# Antibody Fv variants against UniProt Q10081

The target is the protein with UniProt accession Q10081: MSNLEFVYKYFNSLDVKELYDIYLLRTNVFVVEQKCAYPEVDEIDLKCGHLMLRNANGKLVAYARLIPEQQQTVRIGRVVVDPDERKNGYGRKLMLQALETSKQEFSSSKTFVLSSQEYAQPLYRSVGFKKCSDAYLEDGIPHVEMRLEL

The starting Fv, numbered sequentially along each chain: VH: EVQLLESGGGLVQPGGSLRLSCAASGFTFSSYAMSWVRQAPGKGLEWVSLISGSGDNTHYADSVKGRFTISRDNSKNTLYLQMNSLRAEDTAVYYCARTEDTGYTYYHMDVWGQGTTVTVSS VL: QAVLTQPASLSASPGASASLTCTLRSGINVGTWKIYWYQQKPGSPPQYLLRYQSDSDKQQGSGVPSRFSGSKDASANAGILLISGLQSEDEADYYCMIWNNFAWVFGGGTKLTVL

This is the structural model for those sequences.
């Protein structure tokens, strides 16, 4: 009935509506709202897992991608919450689920990494990430690498 | 034909040591992770240890950490379990099992050996 | 507190169905875990049956009849092994297994008797 639902799929298991929903959410936030003029859709999407949070109406309200990397590492990227659904704690719920899902889907992985804008660091710290680099520019925007070890 | 054959079991006193071997044939040994699983008489299954196909990653059950060491020799298609500081509760049949290893994920143990018996008794 | 809890025994008639449960302890949500199932007959090593995460992410072991299937009961926080059309050869011990904190963890096992 009125429940939140997490759905995880590797790229080749996504249906066309799921892919549409993911790209709509990502482009509306990263390209339109944040005005980041860089290629939002990339080839990494073809080779990673996609974590979706849907509300009871089936609306995609939050999303992240889970990218297996070398050295037993998973990168969490494209972390996004629908603008109209913010202030519901979905960012934290999404991050906690991303960690739990990765433990099952990438069970040999011990390390999680992400590239964080300044404003998002408190969210990632709240789920156990720690800053592990100096600031650097990604498409002109300051970022830091953050890491969580299991 | 995929086969796993354990050996090296026997009777040993508490505090003693024993080394188990598992000879593998019929598949590319280095492409699979390997596990040891034990079963005490009349009891359920207990996973003991896992080693990745390359040998670079090892994992142990808490009950054996610091006492048991898993290793493999991919040139000889052989898995080993070195058991030190043995206790009565280590008495069990020890199975080796092949584990699918995708490089990121371990899946089920699809092929099992027949087991070798270890008895720890004064 | 055990990570996985299975009933010690279960009895069912030939031709009926048996539903074997594997309950995860509080704090582990069954929805996230892949649940693996093994069968063991007396004097033999275990045999892999199947794994179940969801209807879109499941796998049947080689040679395992389709009358064996997996599911989950989210309200009970449990994985389910369903065996339909029970046959006398299905009398065995059944174990569930998960990957947790870099370790495989087995349940205590259920002895299924077919009477």
């Amino acid at each position: 009935m009125s429940n939140l639902e997490f759905v995880y799929k590797y790229f080749n298991s996504l249906d066309v509506k799921e892919l549409y929903d993911i790209y709509l959410l990502r482009t509306n936030v990263f390209v339109v709202e944040q005005k980041c003029a860089y290629p939002e859709v990339d080839e990494i999407d073809l080779k990673c897992g996609h974590l979706m949070l849907r509300n009871a109406n089936g609306k995609l309200v939050a999303y992240a991608r889970l990218i297996p990397e070398q050295q037993q590492t998973v990168r969490i990227g494209r972390v996004v919450v629908d603008p109209d659904e913010r202030k519901n704690g979905y960012g934290r719920k999404l991050m906690l689920q991303a960690l739990e899902t990765s433990k099952q889907e990438f069970s040999s992985s011990k390390t999680f990494v992400l590239s964080s804008q300044e404003y998002a660091q408190p969210l990632y710290r709240s789920v156990g990430f720690k800053k592990c680099s100096d600031a650097y520019l990604e498409d002109g925007i300051p970022h830091v690498e953050m890491r969580l070890e299991l | 034909e995929v086969q796993l054959l354990e050996s090296g079991g026997g009777l040993v006193q508490p505090g003693g040591s024993l080394r188990l071997s598992c000879a593998a044939s019929g598949f590319t040994f280095s492409s699979y992770a390997m596990s040891w699983v034990r079963q005490a008489p009349g009891k359920g299954l207990e996973w003991v240890s896992l080693i990745s196909g390359s040998g670079d990653n090892t994992h142990y059950a808490d009950s054996v950490k610091g006492r048991f060491t898993i290793s493999r020799d991919n040139s000889k298609n052989t898995l080993y379990l070195q058991m030190n500081s043995l206790r009565a509760e280590d008495t069990a049949v020890y199975y080796c099992a092949r584990t699918e290893d995708t490089g990121y994920t371990y899946y089920h143990m699809d092929v099992w050996g027949q087991g070798t018996t270890v008895t720890v008794s004064s | 507190q055990a990570v996985l809890t299975q009933p010690a025994s279960l009895s069912a008639s030939p031709g009926a169905s048996a539903s074997l449960t594997c309950t995860l302890r509080s704090g582990i949500n069954v929805g996230t875990w892949k649940i693996y199932w093994y069968q063991q007959k007396p004097g033999s090593p275990p045999q892999y049956l199947l794994r179940y995460q969801s209807d879109s992410d499941k796998q049947q072991g080689s040679g395992v009849p389709s009358r064996f299937s997996g599911s989950k009961d989210a309200s009970a926080n449990a994985g389910i092994l369903l065996i339909s059309g029970l046959q006398s050869e299905d009398e065995a011990d059944y174990y569930c297994m998960i990957w947790n904190n870099f370790a495989w963890v087995f349940g205590g096992g259920t002895k299924l008797t077919v009477l």

Every structure and every effect on binding described here comes from a computer model's assessment of the interface, and none has been measured.

## Variant 1

Heavy-chain T105Y + light-chain W33Q ranks worse than the starting design, which remains the parent sequence. In the parent, heavy-chain T105 in CDR-H3 rests against target E105 and hydrogen-bonds to its backbone, while light-chain W33 in CDR-L1 lies against target Q104. The variant cannot be placed reliably on the target. Tyrosine may be too bulky for the threonine's site, or glutamine too slim to replace the indole, but the pair does not separate these possibilities.

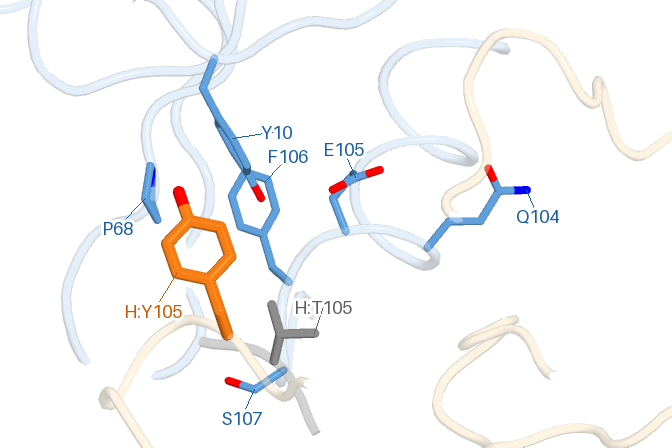
Heavy-chain T105Y near target Q104, E105 and F106, with the old side chain in gray, the new one in orange and target residues in blue. Only one of the repeated predictions is pictured each time, with dashes for its possible hydrogen bonds; the text follows the consensus of the predictions, so the two can differ.

## Variant 2

Light-chain W33Y + Q53K is expected to enhance affinity and becomes the parent sequence. Y33 keeps the contact that tryptophan makes with target Q104. In CDR-L2, Q53 has no consistent partner, whereas K53 forms a salt bridge with target E105. That glutamate already pairs with light-chain K34 but also sits near the acidic light-chain D57, so extra positive charge plausibly offsets some repulsion. The smaller ring at position 33 may contribute as well.

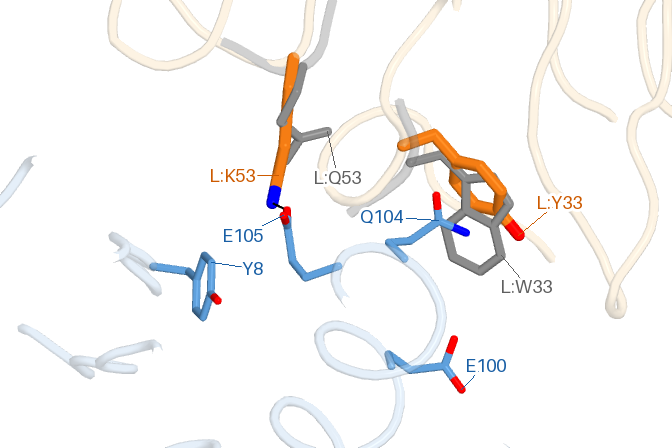
Light-chain W33Y + Q53K with target Y8, E100, Q104 and E105.

## Variant 3

With heavy-chain Y106D + light-chain Y33W, the design ranks far worse. The parent's heavy-chain Y106 leans on target S108 and hydrogen-bonds through its backbone to S107, and light-chain Y33 touches target Q104. The new complex is too uncertain to read contacts from. Since the starting design accommodates W33, suspicion falls more on the aspartate, which would put a charge where a ring covers the target's serine-rich loop.

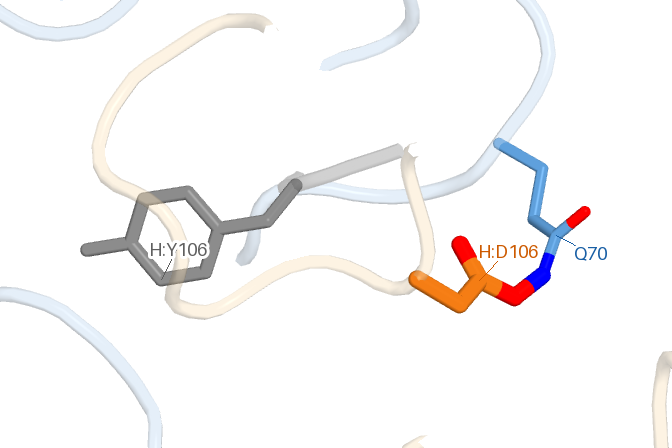
Heavy-chain Y106D with target Q70, the old binder superimposed on the new pose.

## Variant 4

Light-chain Y33W + K53Y is expected to reduce affinity sharply. It replaces both the tyrosine against target Q104 and the lysine paired with target E105, and no dependable binding geometry emerges. A tyrosine at position 53 cannot make the salt bridge and may crowd the site, although its effect is entangled with the return of tryptophan at 33.

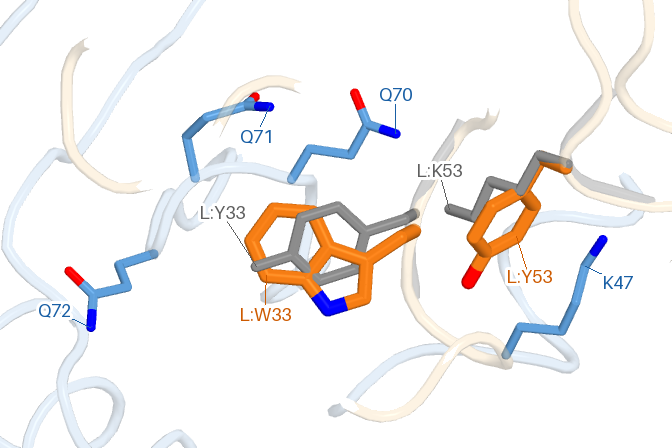
Light-chain Y33W + K53Y with target K47, Q70, Q71 and Q72, the old binder superimposed on the new pose.

## Variant 5

Heavy-chain Y104T + Y106H, combined with light-chain Y33Q, ranks far worse than the parent sequence. Heavy-chain Y104 ordinarily sits against target P68 and pairs backbone to backbone with S107, while heavy-chain Y106 covers target S108 and light-chain Y33 meets target Q104. With smaller polar residues in these places, the Fv's position is poorly defined. Loss of aromatic surface is a reasonable explanation, but no single change can be blamed.

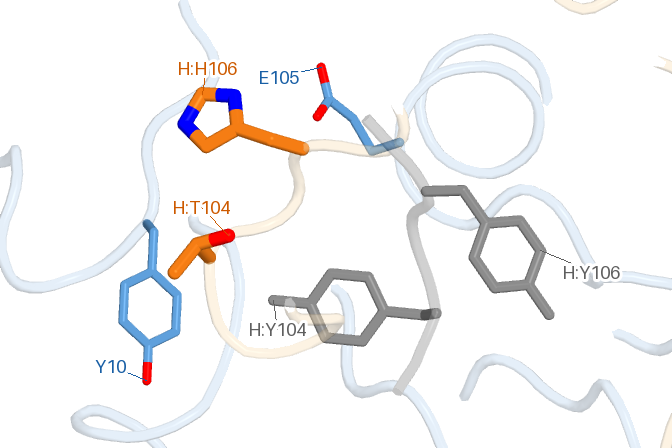
Heavy-chain Y104T + Y106H with target Y10 and E105, the old binder overlaid on the new pose.

## Variant 6

For heavy-chain N57T with light-chain W99T + F102Q, predicted affinity falls steeply. In the parent, N57 in CDR-H2 hydrogen-bonds to target Q72. In CDR-L3, W99 lies over target S107 and hydrogen-bonds with Q104 and the S107 backbone, and F102 nestles among target S109, K110 and L150. The variant gives no trustworthy arrangement. Removing both rings probably strips much of the surface that CDR-L3 offers, with an unknown contribution from the heavy-chain change.

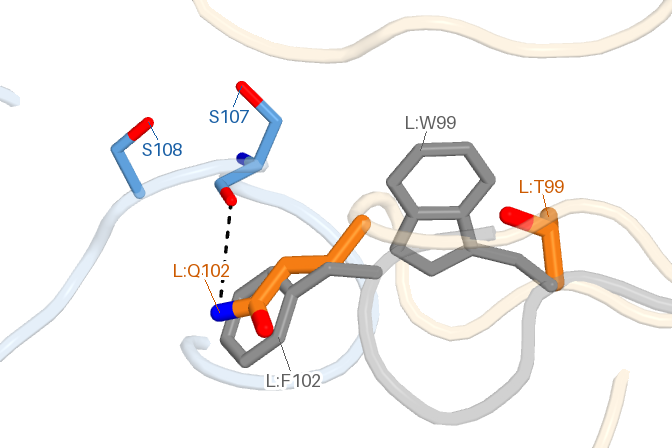
Light-chain W99T + F102Q with target S107 and S108, the old binder overlaid on the new pose.

## Variant 7

Heavy-chain N57S with light-chain N100Y + F102Y ranks better, and all three changes enter the parent sequence. Light-chain Y102 retains the phenylalanine's contacts with target S109, K110 and L150, reaches K103, and adds a hydrogen bond to the S109 backbone. Elsewhere, light-chain Y33 gains a hydrogen bond to target E100.

Heavy-chain S57 only grazes target Q72, where asparagine makes a hydrogen bond, and light-chain position 100 has no stable contact before or after. Keeping the ring at 102 while adding a hydroxyl is therefore the most visible explanation, though that change is not tested alone.

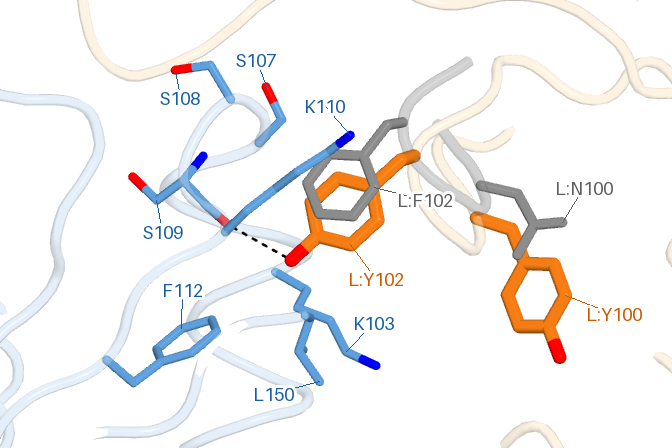
Light-chain N100Y + F102Y with target K103, S107 to K110, F112 and L150.

## Variant 8

On its own, light-chain K34N is expected to reduce affinity greatly. K34 in CDR-L1 forms a salt bridge with target E105, and its backbone hydrogen-bonds to target Q104. Asparagine is shorter and neutral, and with it the model finds no convincing way to seat the Fv. The charge pair seems to matter even with light-chain K53 still present.

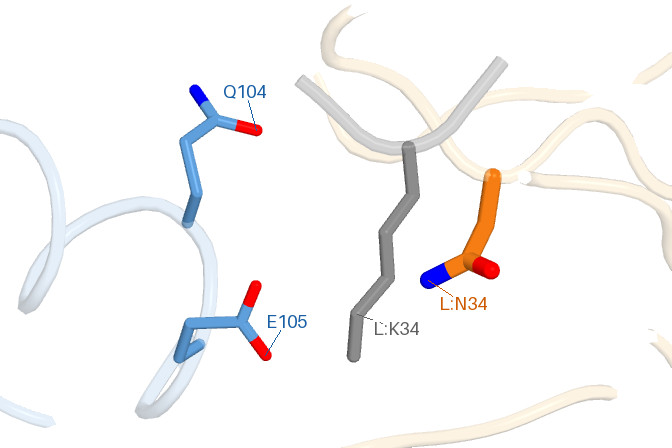
Light-chain K34N beside target Q104 and E105.

## Variant 9

Light-chain Y33D ranks far worse. The tyrosine hydrogen-bonds to target E100 and rests on Q104, whereas the aspartate variant has no reliable placement. This change removes the ring and would bring a carboxylate toward a helix face bearing E100 and E105, so lost packing and charge repulsion are both likely causes.

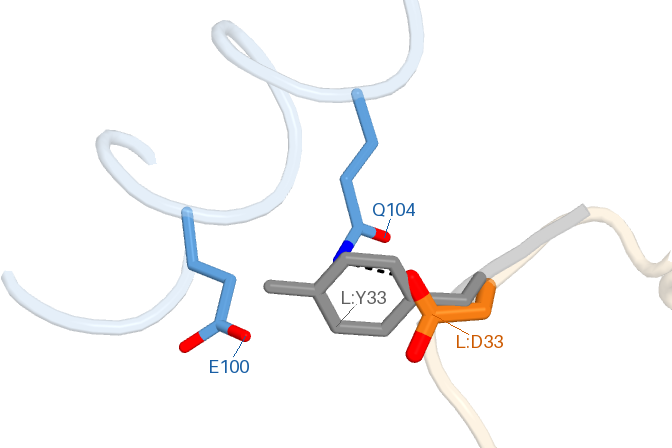
Light-chain Y33D beside target E100 and Q104.

## Variant 10

Light-chain K34Q brings a large drop in expected affinity. The lysine's salt bridge to target E105 is again impossible, and the complex is too ill-defined to tell whether the backbone bond to target Q104 survives. Glutamine reaches farther than asparagine yet also fares badly, which suggests that a longer polar side chain cannot stand in for positive charge.

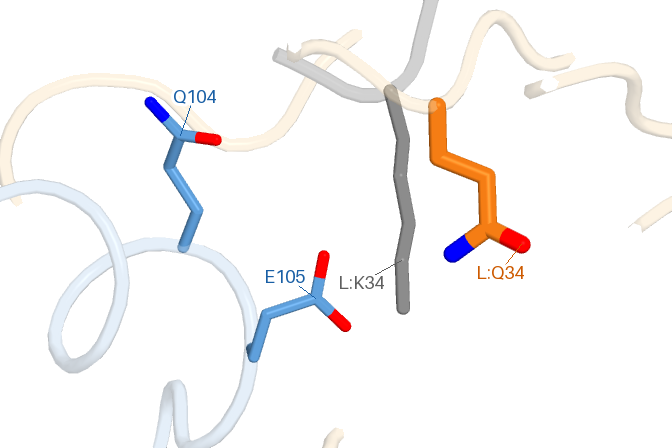
Light-chain K34Q with target Q104 and E105.

## Variant 11

Light-chain K34R is expected to enhance affinity and is carried into the parent sequence. Arginine keeps the salt bridge with target E105, although the backbone hydrogen bond to target Q104 disappears. Its longer reach and broad guanidinium group may suit the carboxylate better, which fits the poor showing of both neutral amides.

The heavy chain adjusts too, so part of the benefit may be indirect. Heavy-chain H59 now touches and hydrogen-bonds to target S108, and heavy-chain Y104 gains contact with target F106 while giving up its backbone pairing with S108.

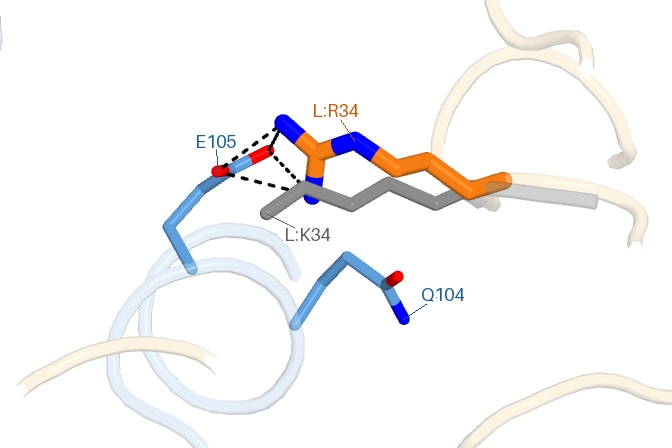
Light-chain K34R alongside target Q104 and E105.

## Variant 12

Light-chain T32S + Y33Q ranks far worse than the new parent. T32 hydrogen-bonds to target Q97 and presses against E100, but serine merely brushes Q97, E100 and Q104. Y33 both contacts and hydrogen-bonds to target E100, whereas glutamine offers hydrogen bonds to E100 and Q104 without the packing.

Farther away, heavy-chain Y106 loses its packing against target S108, as does light-chain Y102 against target K103 and S107. Polar bonds apparently do not make up for a looser fit, though either change could be responsible.

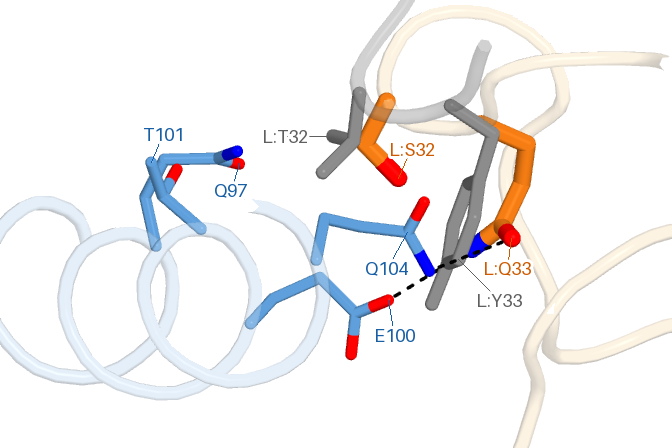
Light-chain T32S + Y33Q with target Q97, E100, T101 and Q104.

## Variant 13

Light-chain T32N leaves predicted affinity essentially unchanged, and the parent sequence keeps threonine. Asparagine preserves the hydrogen bond to target Q97 but not the contact with E100. Light-chain Y33 shifts from target E100 to Q104, heavy-chain T105 settles against target E105, and heavy-chain Y106 no longer rests on target S108. These gains and losses seem to cancel, and holding Q97 may be the main job of position 32.

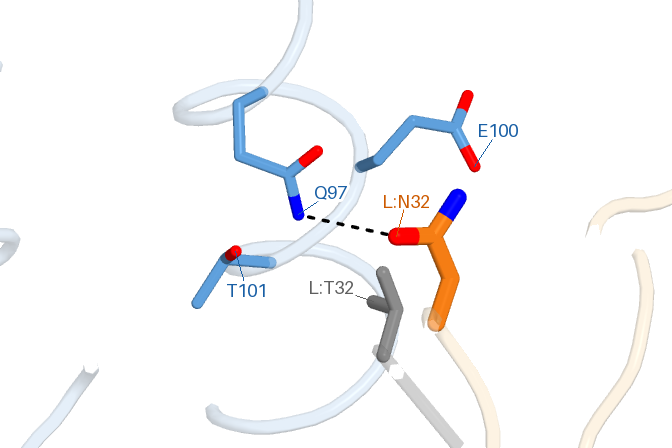
Light-chain T32N with target Q97, E100 and T101.

## Variant 14

Light-chain W99S + Y100H + Y102T is expected to reduce affinity substantially. In the parent, W99 engages target Q104 and S107, and Y102 spans target K103, S107, S109, K110 and L150, while Y100 has no lasting partner. The variant's position on the target is unresolved. As in variant 6, the rings at 99 and 102 go together, which points to a need for aromatic bulk in CDR-L3 without showing which ring matters more.

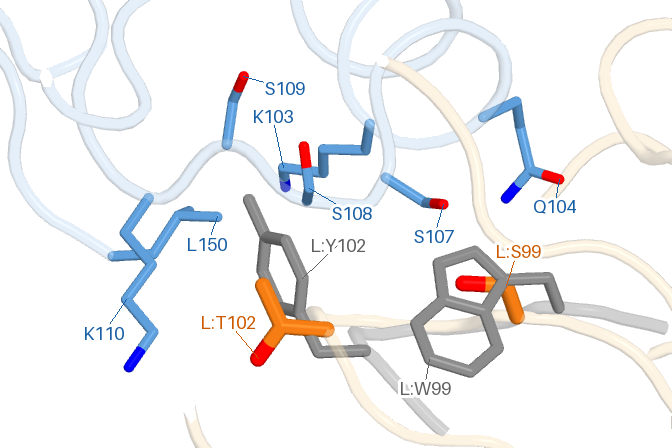
Light-chain W99S + Y102T with target K103, Q104, S107 to K110 and L150.

## The resulting design and the target's preferences

Variant 11 is the best overall and ranks far better than the start, with a confidently predicted interface. It carries heavy-chain N57S and light-chain W33Y + K34R + Q53K + N100Y + F102Y.

Its sequence is: VH: EVQLLESGGGLVQPGGSLRLSCAASGFTFSSYAMSWVRQAPGKGLEWVSLISGSGDSTHYADSVKGRFTISRDNSKNTLYLQMNSLRAEDTAVYYCARTEDTGYTYYHMDVWGQGTTVTVSS VL: QAVLTQPASLSASPGASASLTCTLRSGINVGTYRIYWYQQKPGSPPQYLLRYKSDSDKQQGSGVPSRFSGSKDASANAGILLISGLQSEDEADYYCMIWYNYAWVFGGGTKLTVL

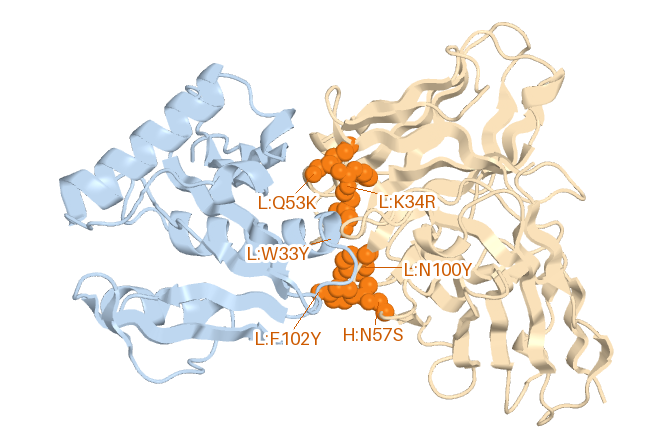
The whole final complex, with the target in pale blue, the binder in pale orange and side chains that differ from the start as orange spheres.

Along the target helix from Q97 to E105, the predictions favor positive charge and close packing. The clearest case is light-chain position 34, facing target E105, where arginine outranks lysine and neutral amides fall far behind. Light-chain K53 pairs with the same glutamate. Light-chain 33 is best served by tyrosine against target E100, and light-chain 32 accepts threonine or asparagine, both of which hydrogen-bond to target Q97.

Around the target loop from F106 to K110, the predictions favor aromatic side chains: heavy-chain Y104 and Y106, and light-chain W99 and Y102, which combine packing with hydrogen bonds involving the backbone. The evidence for these comes from combined changes, as does the case for keeping the small heavy-chain T105. Heavy-chain S57 and H59 add hydrogen bonds to target Q72 and S108 in the final model, while light-chain Y100 has no evident interface role.

The changes to avoid, by these predictions, are neutralizing light-chain 34, putting an acid or an amide at light-chain 33, and trading the contacting rings of either CDR3 for smaller polar residues.